A helical minibinder against a Francisella hispaniensis sensor histidine kinase

A tyrosine stands out among the leucines, isoleucines and phenylalanines of the binding site, offering both a ring to pack against and a hydroxyl for hydrogen bonding. It belongs to the target, a sensor histidine kinase from Francisella hispaniensis, whose sequence here may cover just one domain. The binder is a 66-residue minibinder. All structures and effects on binding described here are computed, and none is measured.

Target sequence: MIENKYPDNSLILKYFDDIEYLFSQISNYNKKCNKKVEATKTDIVNFVECLCEDYEVYDCVNFSSSIEEGIVYIQIKEMKRAFSNIINNAIKYAGCVDIFISRKEYIEVTFTDTGPGIKKTDLNKIWQPFFRSDVARNSDIPGTGLGLCIVKKIFEANNVQVFIENNKPCGLKVTAKFKVQT

Starting binder sequence: SKEERIKEYEEMKAQYESYMRQFAEAQEQLSQAENREEKEEIMSQIQQILQGLEELLEAVLELLQQ

This is the structural model for those sequences.
Amino acid sequence: MIENKYPDNSLILKYFDDIEYLFSQISNYNKKCNKKVEATKTDIVNFVECLCEDYEVYDCVNFSSSIEEGIVYIQIKEMKRAFSNIINNAIKYAGCVDIFISRKEYIEVTFTDTGPGIKKTDLNKIWQPFFRSDVARNSDIPGTGLGLCIVKKIFEANNVQVFIENNKPCGLKVTAKFKVQT
Amino acid sequence: SKEERIKEYEEMKAQYESYMRQFAEAQEQLSQAENREEKEEIMSQIQQILQGLEELLEAVLELLQQ
């Protein structure tokens, strides 16, 4: 009973990880190294496949693609952090996530779950630092509230458009749109 | 000023490192704890570390946004 009142190690480690990430951003700004962290020519399909391997043990991430290859220019380490934040949120609140890659005018990567979704009035607030929905606050699921804020910062720095909407009948859909290299 | 921001950064980094050491010590003590009373005391220390980390995270984010 009393042990259940205290945070587990995963929350504390997440705080350390987020703080360390923010420190790295401050350090890079002070050194003027941001222009040195170059975008790398990357096959987004292979990138997502490799990322999903980190979750194989959990059997909770499903990946499919309607294209065999999608060339984008991204900061690989930063994009891995952004995608992991999205995936981890979906797993945390819904238990699983479906990732789908397609190409139209943009290369689109979608993250879909069957969880509780987000109250319509909160959809614009989820990008704010430290925001937690009513569902998140009422759950026993710990979090820093910075995950999606960090995702937005990374996507903006990589010129990736991001959209969030509720699925029907339930769940959340996150769409990242990457410009096709010309 | 730039000098003030650097000083704040270094102070926050020192505070972060202090929390890391405190957490590592708490984890070691928890693995060695033999009774419920010792475990509860160590868990209370971990809760205090968590509260400090929440405050530090906000401060670091504010510094980044300046």
């Amino acid at each position: 009973m009393i042990e259940n009142k205290y945070p587990d190690n995963s929350l504390i480690l997440k705080y350390f990880d987020d703080i360390e990430y923010l420190f790295s951003q401050i350090s890079n700004y002070n050194k003027k190294c941001n222009k040195k962290v170059e975008a790398t020519k990357t096959d987004i399909v292979n990138f997502v496949e490799c990322l999903c391997e980190d979750y194989e043990v959990y059997d909770c991430v499903n990946f499919s693609s309607s294209i065999e290859e999608g060339i984008v220019y991204i900061q690989i380490k930063e994009m891995k952090r952004a995608f992991s934040n999205i995936i981890n949120n979906a797993i945390k609140y819904a238990g699983c996530v479906d990732i789908f890659i397609s190409r139209k005018e943009y290369i689109e990567v979608t993250f879909t779950d069957t969880g509780p979704g987000i109250k319509k009035t909160d959809l614009n607030k989820i990008w704010q630092p430290f925001f937690r929905s009513d569902v998140a606050r009422n759950s026993d699921i710990p979090g820093t509230g910075l995950g999606l804020c960090i995702v937005k910062k990374i996507f903006e720095a990589n010129n990736v458009q991001v959209f969030i909407e509720n699925n029907k009948p339930c769940g959340l859909k996150v769409t990242a749109k990457f410009k096709v290299q010309t | 000023s730039k000098e003030e921001r650097i000083k704040e950064y270094e102070e926050m980094k020192a505070q972060y490192e202090s929390y890391m050491r405190q957490f590592a010590e708490a984890q070691e003590q928890l693995s060695q704890a033999e009774n419920r009373e010792e475990k509860e005391e160590i868990m209370s220390q971990i809760q205090q570390i968590l509260q400090g980390l929440e405050e530090l995270l906000e401060a670091v984010l504010e510094l980044l946004q300046q």

The starting design meets the target with two helices. The first lays mostly aromatic and methionine side chains over target Ile12, Phe16, Ile19, Phe23 and Ile26. The second, rich in leucine, runs past the tyrosine, target Tyr15, and on to Leu22 and Ile26, also reaching the target's loop residues Pro129 and Phe130. Every change is made in the binder and judged against the baseline, the best design up to that point.

Trial 1. For the Glu54 to Arg variant, the interface is predicted to bind about as well as in the starting design. Glu54, on the second helix, packs against target Tyr15 and hydrogen bonds to it, and arginine does both as well. Binder Tyr19 loses contact with target Phe16, at no evident cost. A tyrosine hydroxyl can donate or accept a hydrogen bond, which may be why either charge serves here. Glu54 stays.

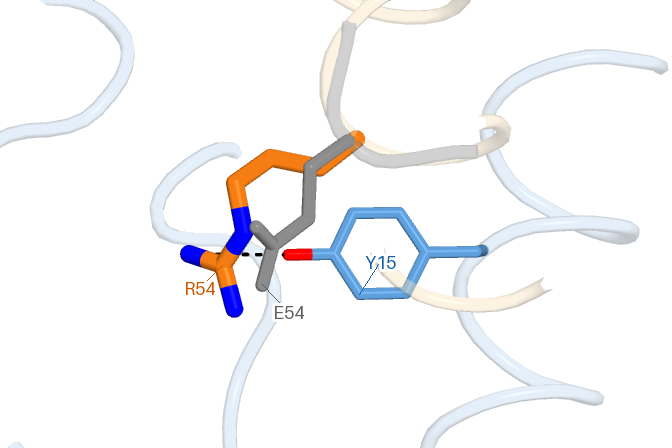
Glu54 to Arg beside target Tyr15, with the old side chain in gray, the new one in orange and the target residue in blue. Dashes in these pictures mark polar contacts in a single prediction; the description keeps to bonds found in a majority of the models.

Trial 2. As far as predicted binding goes, Arg5 to Trp is neutral. Arg5, early in the first helix, only grazes target Tyr29, whereas tryptophan rests against target Ile26 and Asn30. Elsewhere, binder Lys13 gains contact with target Phe23 and binder Leu53 parts from target Ile19. The large ring covers more of the site's edge without a net benefit, and the change is not kept.

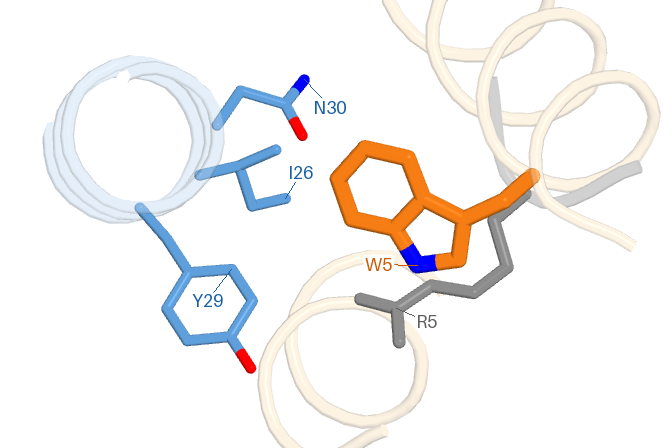
Arg5 to Trp, with target Ile26, Tyr29 and Asn30.

Trial 3. Compared with the baseline, the binder carrying Val60 to Tyr shows a loss of predicted affinity. Val60, on the second helix, fits against target Leu22 and Phe23. The tyrosine variant cannot be placed on the target with confidence, so its contacts are unknown. A plausible reading is that a space suited to a small branched side chain cannot take a phenol ring. Val60 is retained.

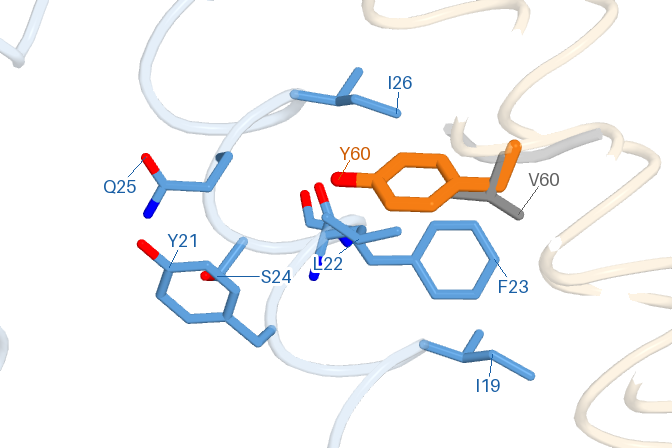
Val60 to Tyr, with the variant laid onto the earlier design's pose near target Ile19, Leu22, Phe23 and Ile26.

Trial 4. The computed binding outcome for Glu54 to Leu is a loss against the baseline. Leucine cannot form the hydrogen bond that glutamate makes to target Tyr15, and no reliable binding geometry emerges for the variant. Since arginine is tolerated, the position seems to prefer a long side chain with a polar tip to a purely hydrophobic one. The baseline is unchanged.

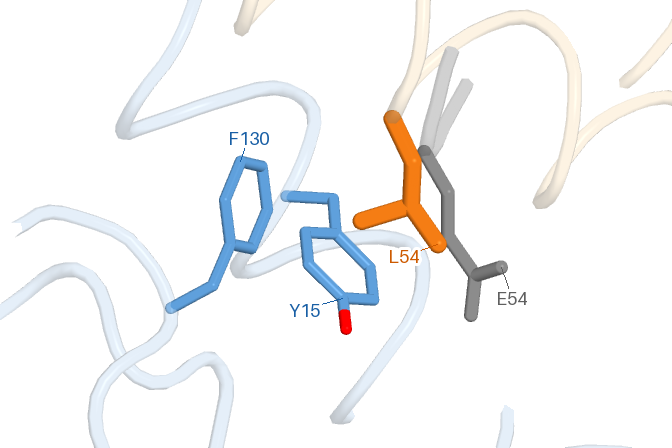
Glu54 to Leu, with target Tyr15 and Phe130.

Trial 5. With Tyr9 to Phe introduced, the predicted affinity falls. Tyr9, on the first helix, lies against target Phe23 and Ile26. Phenylalanine removes only the hydroxyl, yet the variant's position on the target becomes uncertain. No hydrogen bond from Tyr9 to the target is seen, so the contacts leave this loss unexplained. Tyr9 stays.

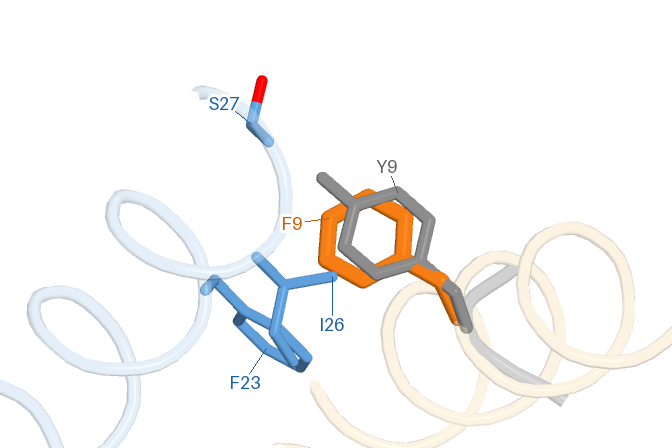
Tyr9 to Phe, with the variant superimposed on the earlier design's pose beside target Phe23, Ile26 and Ser27.

Trial 6. The Leu63 to Glu variant is predicted to bind less well. Leu63, near the end of the second helix, makes a hydrophobic contact with target Ile26, and with glutamate there is no dependable model of the complex. A carboxylate is costly to remove from water and gains nothing from an isoleucine, which probably contributes to the loss. The change is discarded.

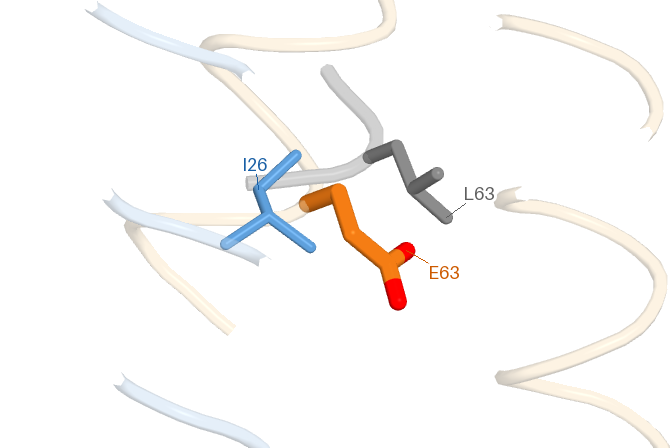
Leu63 to Glu, with target Ile26.

Trial 7. For predicted binding, Leu50 to Arg is strongly beneficial. Leu50, on the second helix, packs against target Leu11, Ile12 and Tyr15, and arginine keeps the same partners. Binder Lys13 also meets target Phe23, although that contact accompanies a neutral result in trial 2. The contacts alone therefore do not account for so large a gain. Arginine may use its aliphatic stem to cover the hydrophobic residues while its flat, charged guanidinium group lies near the tyrosine ring or the solvent. This variant becomes the baseline.

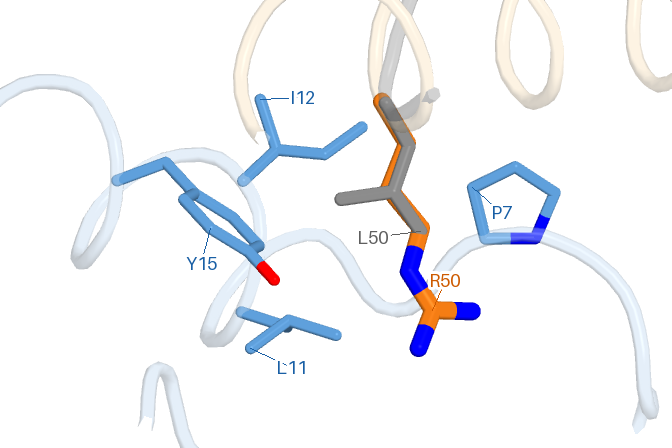
Leu50 to Arg, with target Pro7, Leu11, Ile12 and Tyr15.

Trial 8. Relative to the new baseline, the binder carrying Tyr9 to Phe shows a drop in predicted affinity. This time the complex is well enough defined to inspect, and phenylalanine touches target Phe23 and Ile26 just as tyrosine does. The hydroxyl is thus favored in both backgrounds, though the contacts do not say why. It may suit a ring that is partly exposed to water. Tyr9 is kept.

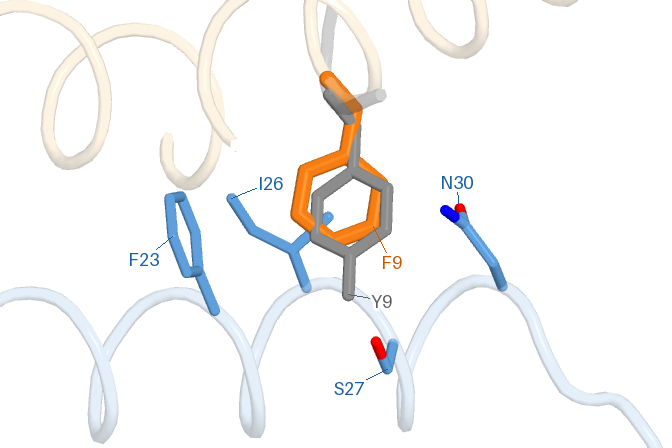
Tyr9 to Phe, with target Phe23, Ile26, Ser27 and Asn30.

Trial 9. Measured against the baseline's prediction, the computed outcome for Arg50 to Lys is a loss. Lysine keeps the positive charge and the packing against target Leu11, Ile12 and Tyr15, so neither feature seems sufficient. With leucine and lysine both trailing arginine, the advantage probably lies in the reach or planar shape of the guanidinium group. Arg50 remains.

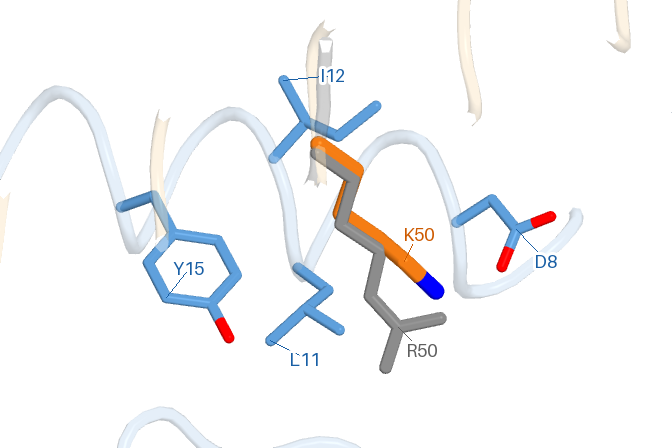
Arg50 to Lys, with target Asp8, Leu11, Ile12 and Tyr15.

Trial 10. On introducing Gln47 to Arg, the modelled affinity decreases. Gln47, a turn before Arg50, has no consistent contact with the target, and arginine only brushes target Asp8. Hydrogen bonds appear from binder Tyr16 to target Glu20, which now also pack together, and from binder Gln27 to target Asn9. Meanwhile binder Tyr19 leaves target Phe16 and binder Leu53 leaves target Ile19. The new polar contacts may not repay the lost hydrophobic ones, although each of those is lost harmlessly in an earlier trial. Gln47 stays.

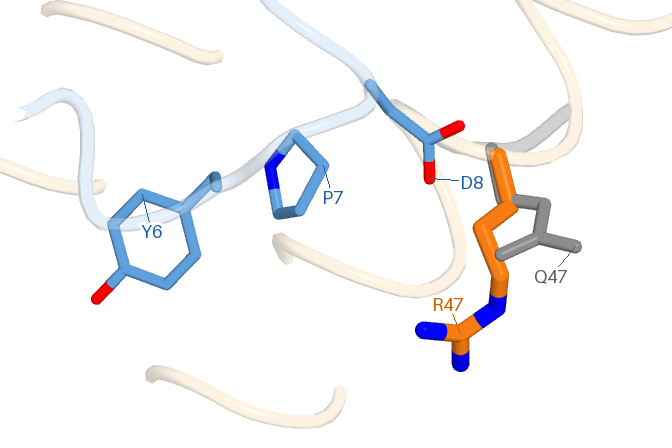
Gln47 to Arg, with target Tyr6, Pro7 and Asp8.

Trial 11. For the Leu57 to Tyr variant, the interface is predicted to bind far worse. Leu57 sits at the heart of the second helix's contact surface, surrounded by target Tyr15, Asp18, Ile19, Phe130, Thr144 and Leu146. The variant yields no trustworthy placement. So enclosed a pocket probably lacks room for a longer, rigid ring and its hydroxyl, echoing the result at Val60. Leu57 is retained.

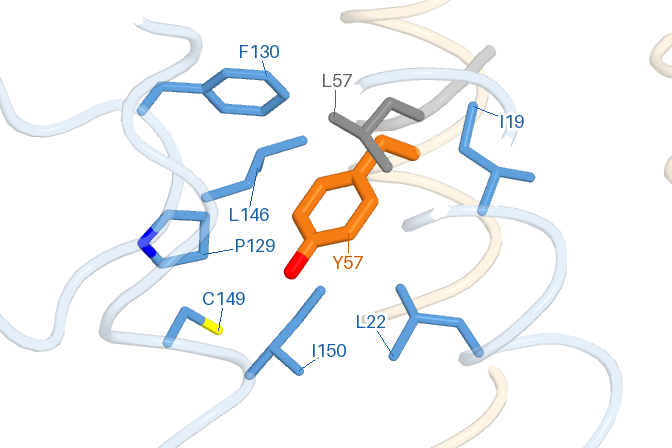
Leu57 to Tyr, with target Ile19, Leu22, Pro129, Phe130 and Leu146 among the surrounding residues.

Trial 12. In terms of predicted binding, Arg5 to His is beneficial. In this baseline Arg5 leans on target Tyr29, while histidine lightly touches target Ile26 and Asn30. Binder Tyr16 also gains packing and a hydrogen bond with target Glu20, but the same pairing occurs in the unfavorable trial 10 and cannot by itself be credited. Tryptophan, tried on the starting design, makes firmer contact without helping. A compact polar ring may simply suit this edge, though the evidence is thin. His5 joins Arg50 in the baseline.

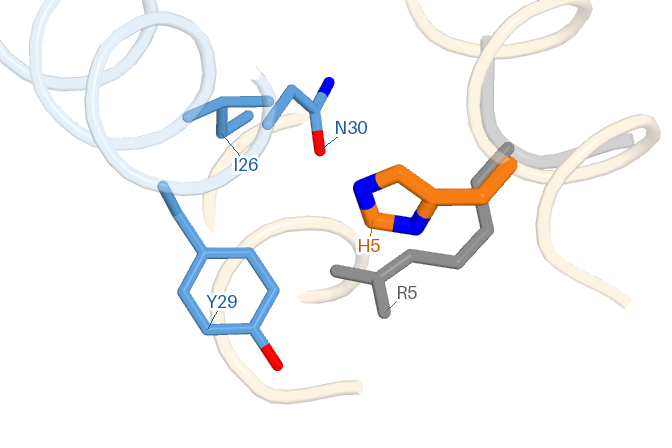
Arg5 to His, with target Ile26, Tyr29 and Asn30.

Trial 13. Compared with the baseline, the binder carrying Leu63 to Val shows a large loss of predicted affinity. Valine still touches target Ile26, but binder Lys13 separates from target Phe23, and binder Tyr16 loses both its packing and its hydrogen bond with target Glu20. Valine is shorter and less favorable in a helix than leucine, so a local change may disturb how both helices sit. The change is dropped.

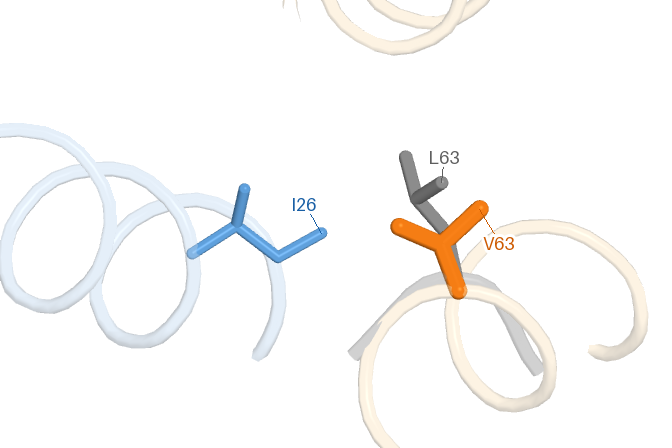
Leu63 to Val, with target Ile26.

Trial 14. The computed outcome for Leu63 to Ile, with the baseline as reference, is a large loss. Isoleucine matches leucine in size and is similarly hydrophobic, yet the contact with target Ile26 gives way to a complex too uncertain to interpret. Like valine, it branches right next to the backbone. Together with the glutamate result, this suggests that the position needs both the nonpolar character and the shape of leucine. Leu63 stays.

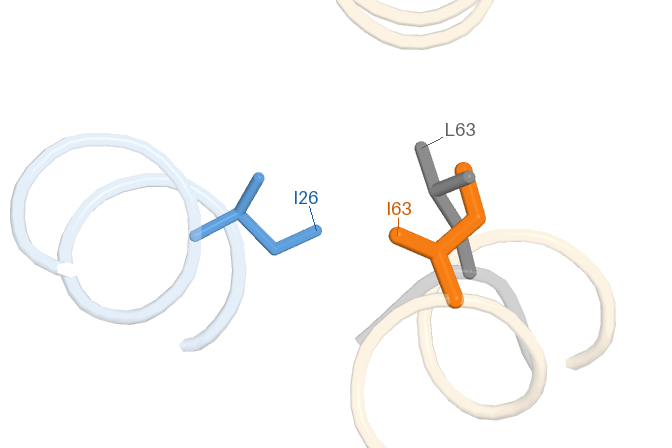
Leu63 to Ile, with target Ile26.

Trial 15. With Glu58 to Arg introduced, the predicted affinity rises. Glu58, on the second helix, rests against the target's loop residue Phe130, as does arginine, while binder Leu53 loses contact with target Ile19. No new partner explains the gain. An aromatic face generally favors a cation over a carboxylate, so a cation–π interaction is a reasonable but unconfirmed explanation. Arg58 is carried forward with His5 and Arg50.

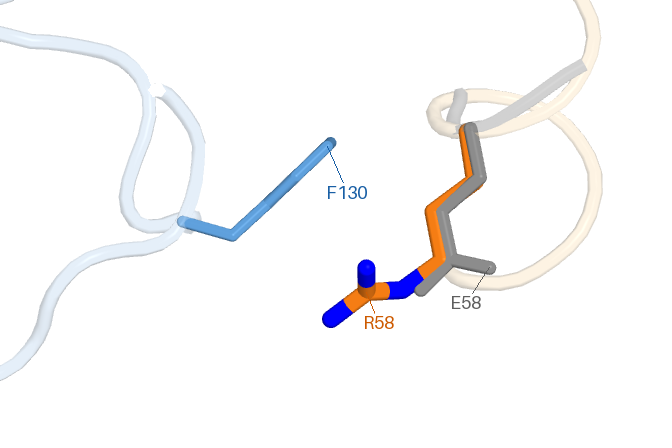
Glu58 to Arg, with target Phe130.

Trial 16. The Glu8 to Ala variant is expected to bind much like the baseline. Neither side chain at this first-helix position makes a lasting contact with the target, so removing the charge has little to act on. Glu8 is left in place.

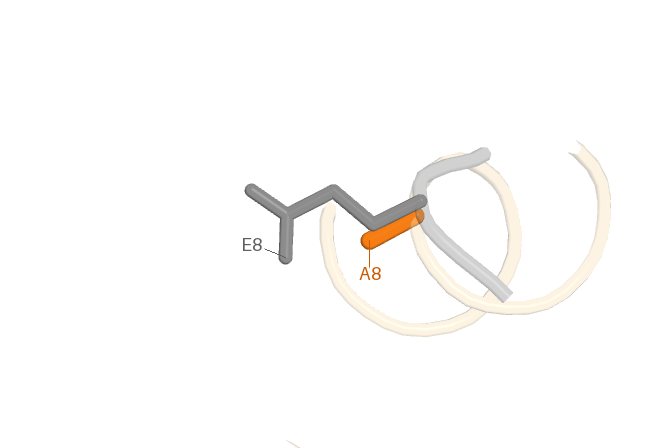
Glu8 to Ala, with no target residue close enough to be drawn.

The best design overall is that of trial 15, combining Arg5 to His, Leu50 to Arg and Glu58 to Arg. Its interface is modelled with confidence, and it is predicted to bind far better than the starting design.

Final binder sequence: SKEEHIKEYEEMKAQYESYMRQFAEAQEQLSQAENREEKEEIMSQIQQIRQGLEELLRAVLELLQQ

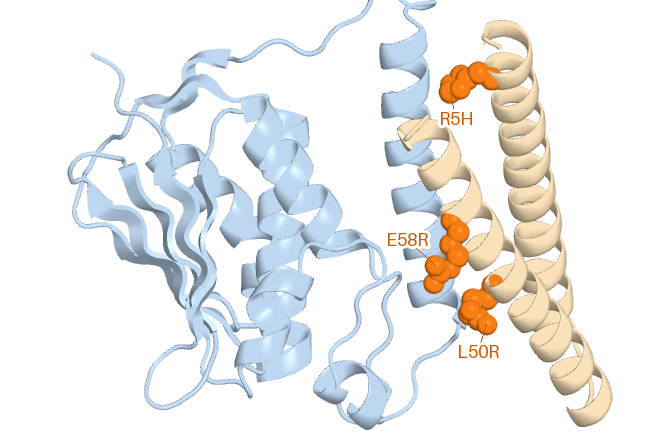
The final complex, with the target in pale blue, the binder in pale orange and the side chains that differ from the start as orange spheres.

For this target, the predictions favor a closely fitted hydrophobic center. On the binder's second helix, that means Leu57 in the pocket lined by target Tyr15, Ile19, Phe130 and Leu146, a compact Val60 against target Leu22 and Phe23, and leucine specifically at position 63 against target Ile26. The first helix should keep Tyr9, hydroxyl included, over target Phe23 and Ile26. Binder Met12, Tyr16, Tyr19, Met20, Phe23, Leu53, Leu56, Leu61 and Leu64 supply much of the remaining packing, but their preferences are untested.

Around that center, the predictions favor arginine beside the target's aromatic rings, most strongly at binder position 50 near target Tyr15 and also at 58 against target Phe130. Position 54 appears to want a long polar side chain of either charge, although its hydrogen bond is absent from the final model, and histidine is preferred to arginine at position 5. The changes to avoid are tyrosine at 57 or 60, glutamate or β-branched residues at 63, phenylalanine at 9 and leucine at 54. Positive charge is no general remedy, since lysine at 50 and arginine at 47 both lower the predicted affinity.